The target was a calcineurin-like phosphoesterase domain-containing protein from unclassified Candidatus Omnitrophota.

Target sequence: MRYLIFSDIHSNWEAFEVFLDCLRKEKPDKIIFLGDAVGYGADPEKVVNALLELKPFLCAGNHDWAVAGKLSLEYFNPFARDAIEWTRKNISPAAFEFLYSLPLKYEEESFICVHASIFEPYSFHYITNREEAAFNFQFLEKKLCFIGHTHQPEVYVQGENKIFFLKEEEIDIDLRYRYIINVGSIGQPRDRDPRICFCIYDEEKRKISYKRLGYNIIKAQNKILKNKLPPFLAYRLGMGI

Starting minibinder sequence: MRRFMDSDEEIDELIDKLFRMFKRQMPPEQREELERYFRENREYLKEFFRSEEAQRVPDWDEILRELD

All structures and binding outcomes here were predicted in silico, reflecting a model's assessment of the interface rather than any measurement.

The F49Y substitution, in helix 2 of the binder, lowered predicted affinity. Phe49 had rested against the target's Phe232, whereas the tyrosine lay against its Phe79. Despite some new contacts elsewhere, binder residues Met21 and Phe22 lost touch with target Met239, as did binder Leu34 with target Tyr235. The added hydroxyl may have unsettled the packing across this hydrophobic surface. The starting design remained the parent.

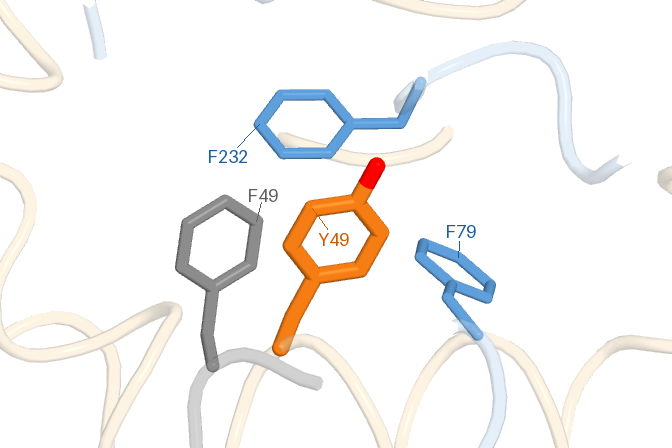
F49Y is shown with the old side chain in gray, the new one in orange, and target residues Phe79 and Phe232 in blue. Only one of the repeated predictions is pictured each time, with dashes for its possible hydrogen bonds; the text counts only contacts that most of the models share.

With R2K, in the binder's N-terminal loop, computed binding was essentially unchanged. Neither arginine nor lysine made a persistent contact with the target, and the exchange preserved the positive charge. It was not carried forward.

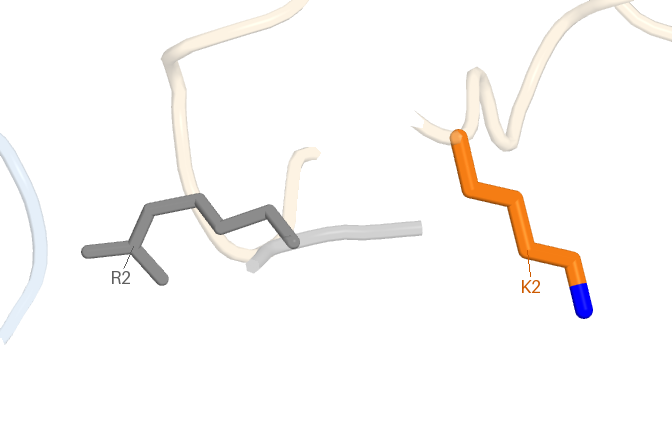
R2K is shown with the old binder superimposed on the new pose and no target residue near enough to draw.

The P58D variant, altered in the loop between binder helices 3 and 4, ranked worse than the parent. Proline had only grazed target Gln152, and aspartate found no lasting partner. Elsewhere, the binder's Tyr44, Phe49 and Trp60 lost their packing against the target's Phe79, Phe232 and Ile241, respectively. Exchanging a rigid residue for an unpaired charge may have changed how the loop positioned the neighboring helices.

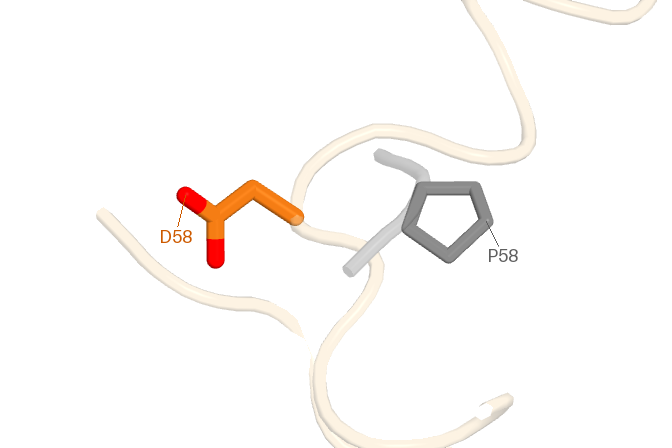
P58D is shown with the old binder overlaid on the new pose and no target residue within drawing range.

Y37V, in helix 2, left predicted affinity about where it was. Valine still reached target Pro231, as tyrosine had, suggesting that a small nonpolar group sufficed for this contact. The target's Phe232 meanwhile gained binder Leu18 as a neighbor and lost binder Phe49. The parent kept its tyrosine.

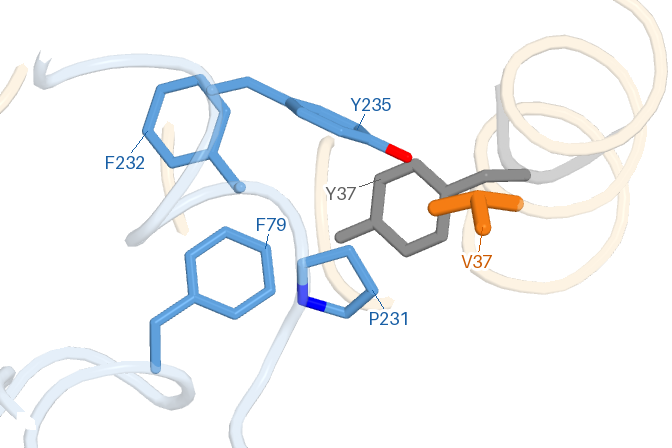
Y37V appears beside target residues Phe79, Pro231, Phe232 and Tyr235.

For E53R, in helix 3, predicted affinity fell sharply. The binder's Glu53 had formed hydrogen bonds with target Tyr40 and Asn77, along with salt bridges to target Arg190 and Arg236. The variant could not be placed reliably on the target, so its contacts were unknown. Arginine probably both removed the carboxylate that this polar network relied on and brought positive charge to an already positive site.

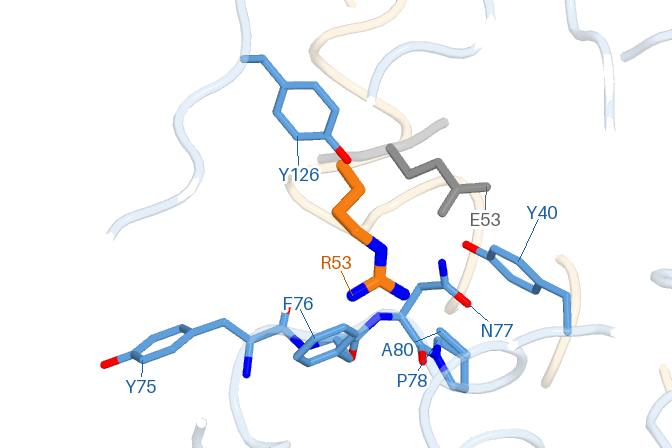
The E53R variant is overlaid on the parent's pose, with target residues Tyr40, Tyr75, Phe76, Asn77, Pro78, Ala80 and Tyr126.

Computed binding went down with R56E, also in helix 3. Glutamate preserved the arginine's packing against target Tyr126 and Thr128, and even the hydrogen bond to Thr128. However, the salt bridge to target Glu132 gave way to a close approach of like charges. Since the other contacts survived, electrostatics was the likeliest cause.

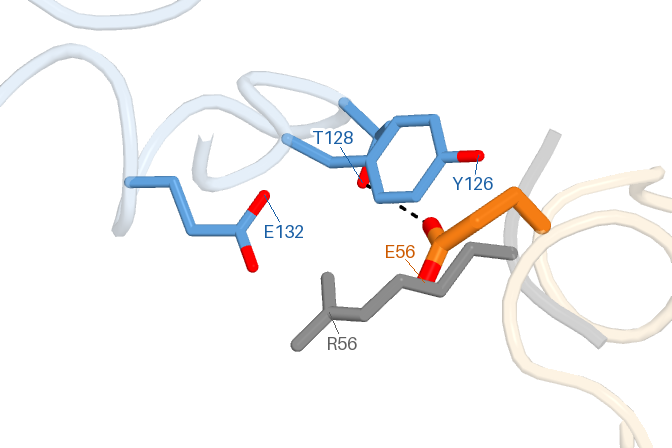
R56E is shown with the target's Tyr126, Thr128 and Glu132.

The helix 2 variant F48A ranked about level with the parent. The phenyl ring had touched target Asn77, Pro78, Phe79 and Phe232, while alanine reached only Pro78 and Phe79. Neighboring contacts shifted both ways: for example, binder Phe49 gained target Phe79, but binder Glu47 lost its salt bridge to target Arg81. Rearrangement may have offset the missing ring, though the contacts did not clearly explain the tolerance. Phe48 was retained.

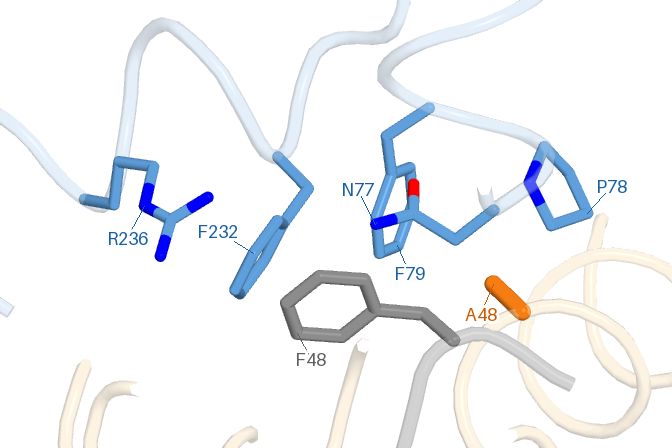
F48A is drawn among target residues Asn77, Pro78, Phe79, Phe232 and Arg236.

E53K, in helix 3, ranked far worse than the parent. As with arginine, no dependable model of the complex emerged. Lysine could neither accept hydrogen bonds as glutamate did nor pair with the target's Arg190 and Arg236. Both results suggested that this site disfavored positive charge, although neither separated repulsion from the simple loss of the carboxylate.

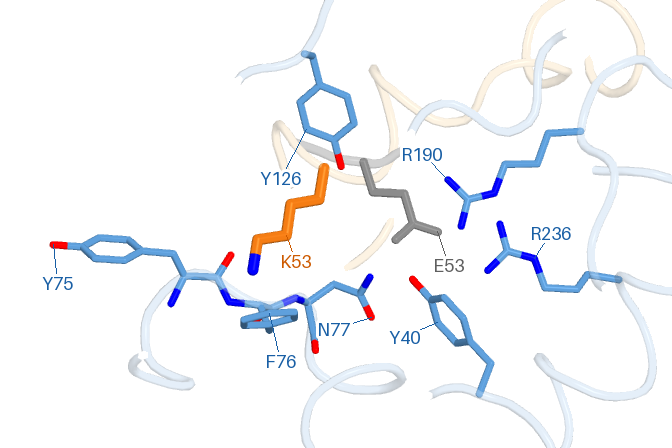
The E53K variant is superimposed on the parent's pose, with target residues Tyr40, Tyr75, Phe76, Asn77, Tyr126, Arg190 and Arg236.

Predicted affinity was lower for E47P, in helix 2. Proline maintained the glutamate's contact with target Pro78 but could not replace its salt bridge to target Arg81, and binder Leu67 came away from target Met239. Because proline lacks a backbone amide hydrogen, strain in the helix may have added to the cost of the lost ion pair.

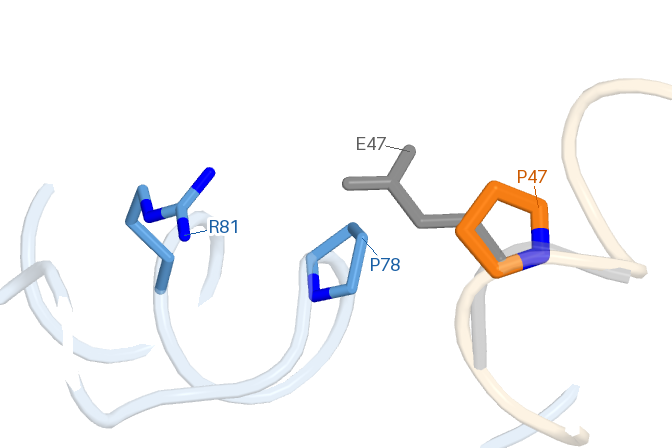
E47P appears next to the target's Pro78 and Arg81.

With L45F, in helix 2, predicted affinity rose greatly. Leucine had contacted only target Phe79, whereas phenylalanine spanned target Phe79 and Phe232. Binder Leu18 also met Phe232, and binder Tyr37 formed a hydrogen bond to its backbone. The larger, flat ring plausibly filled the space between the target's aromatic residues better, outweighing the contacts lost between binder Phe49 and target Phe232 and between binder Leu67 and target Met239. This variant became the parent.

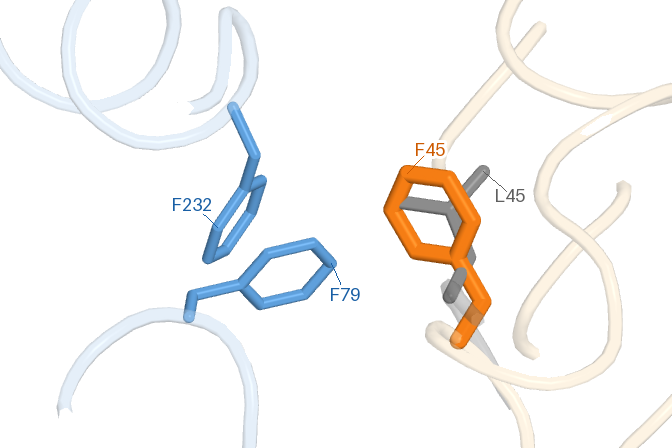
L45F is shown with target residues Phe79 and Phe232.

Introducing P58Y into the loop after helix 3 raised computed binding. In the new parent, Pro58 lay against target Arg190 and Ile241. Tyrosine kept those contacts and added hydrogen bonds to target Arg190 and Arg236, the arginines that also paired with binder Glu53. The backbone of binder Val57 gained a hydrogen bond to target Gln152, although binder Leu18 left target Phe232 and binder Glu66 lost a salt bridge to target Arg192.

A ring tipped with a hydroxyl seemed to suit this partly nonpolar, partly charged surface. Given the earlier aspartate result, albeit in a different parent, merely removing proline was an unlikely explanation. The L45F/P58Y design was carried forward as the parent.

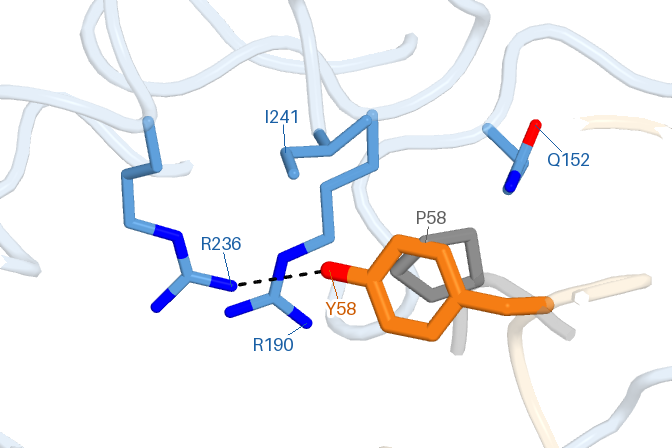
P58Y is drawn with the target's Gln152, Arg190, Arg236 and Ile241.

Y44R, in helix 2, made no appreciable difference to predicted affinity. Like tyrosine, arginine lay along target Pro78 and Phe79. It replaced the hydrogen bond to target Asp82 with a salt bridge and also bonded to the Pro78 backbone. Each side chain apparently offered an adequate packing surface ending in a polar group. The substitution was not adopted.

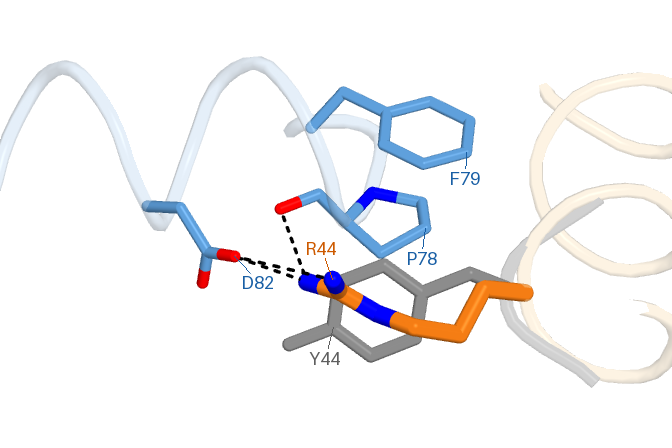
Y44R appears alongside target residues Pro78, Phe79 and Asp82.

Predicted affinity fell with V57T, in helix 3. Valine had nestled against target Tyr126, Thr150 and Gln152. Threonine held on to Tyr126, Thr150 and the backbone hydrogen bond to Gln152, but no longer packed against that glutamine. As the side chains were similar in shape, the loss probably came from putting a hydroxyl where a methyl fitted better. A new hydrogen bond from the backbone of binder Arg56 to target Thr128 evidently did not compensate.

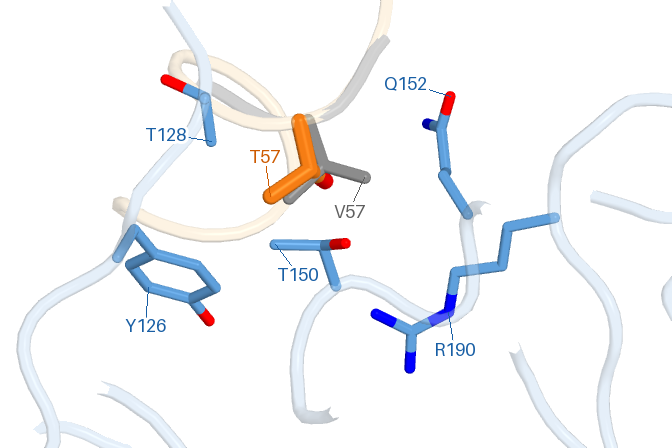
V57T is shown among target residues Tyr126, Thr128, Thr150, Gln152 and Arg190.

The E52D variant, in helix 3, ranked much the same as the parent. Both acidic side chains leaned on target Tyr126, so this contact seemed indifferent to shortening by a methylene group. Glutamate stayed in place.

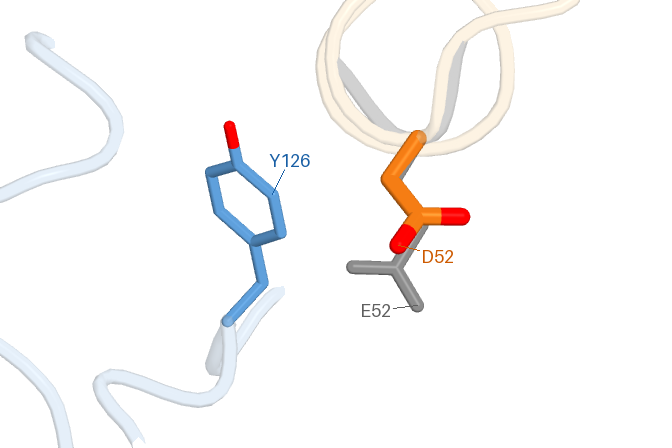
E52D is drawn beside the target's Tyr126.

For I63V, in helix 4, computed binding held roughly steady. Isoleucine had packed against target Arg192 and Ile241, which the shorter valine merely brushed. That packing therefore appeared to contribute little, and the parent was left as it was.

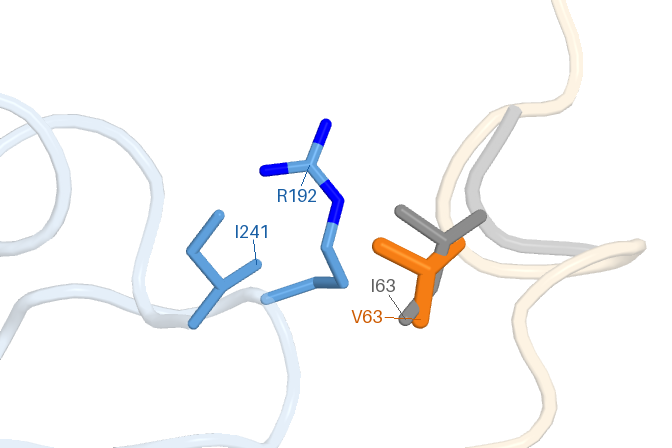
I63V appears with target residues Arg192 and Ile241.

The best design overall was L45F/P58Y, which ranked far better than the starting design and had a confidently predicted interface.

Final sequence: MRRFMDSDEEIDELIDKLFRMFKRQMPPEQREELERYFRENREYFKEFFRSEEAQRVYDWDEILRELD

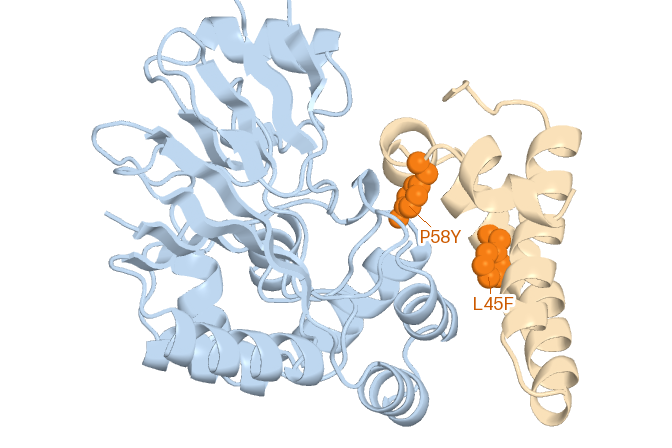
The whole final complex is shown with the target in pale blue, the binder in pale orange, and the side chains changed by L45F/P58Y as orange spheres.

The predictions favored a binder that combined aromatic packing with complementary charge. Phenylalanine at binder position 45, bridging target Phe79 and Phe232, gave the largest gain. The binder's Met21, Phe22 and Leu34 covered the adjoining target surface around Tyr235 and Met239, though they were never varied. At the target's Arg190 and Arg236, the preferred partners were glutamate at binder position 53 and tyrosine at 58. The predictions also favored a nonpolar valine at binder position 57, arginine at 56 opposite target Glu132, and a helix-compatible glutamate at 47 near target Arg81.

Binder positions 2, 37, 44, 48, 52 and 63 each tolerated the substitution tried, even where the original side chain made extensive contact. The changes to avoid, by these predictions, were a positive charge at 53 above all, followed by an acidic residue at 56 or 58, proline at 47, and a hydroxyl on the nonpolar side chain at 49 or 57.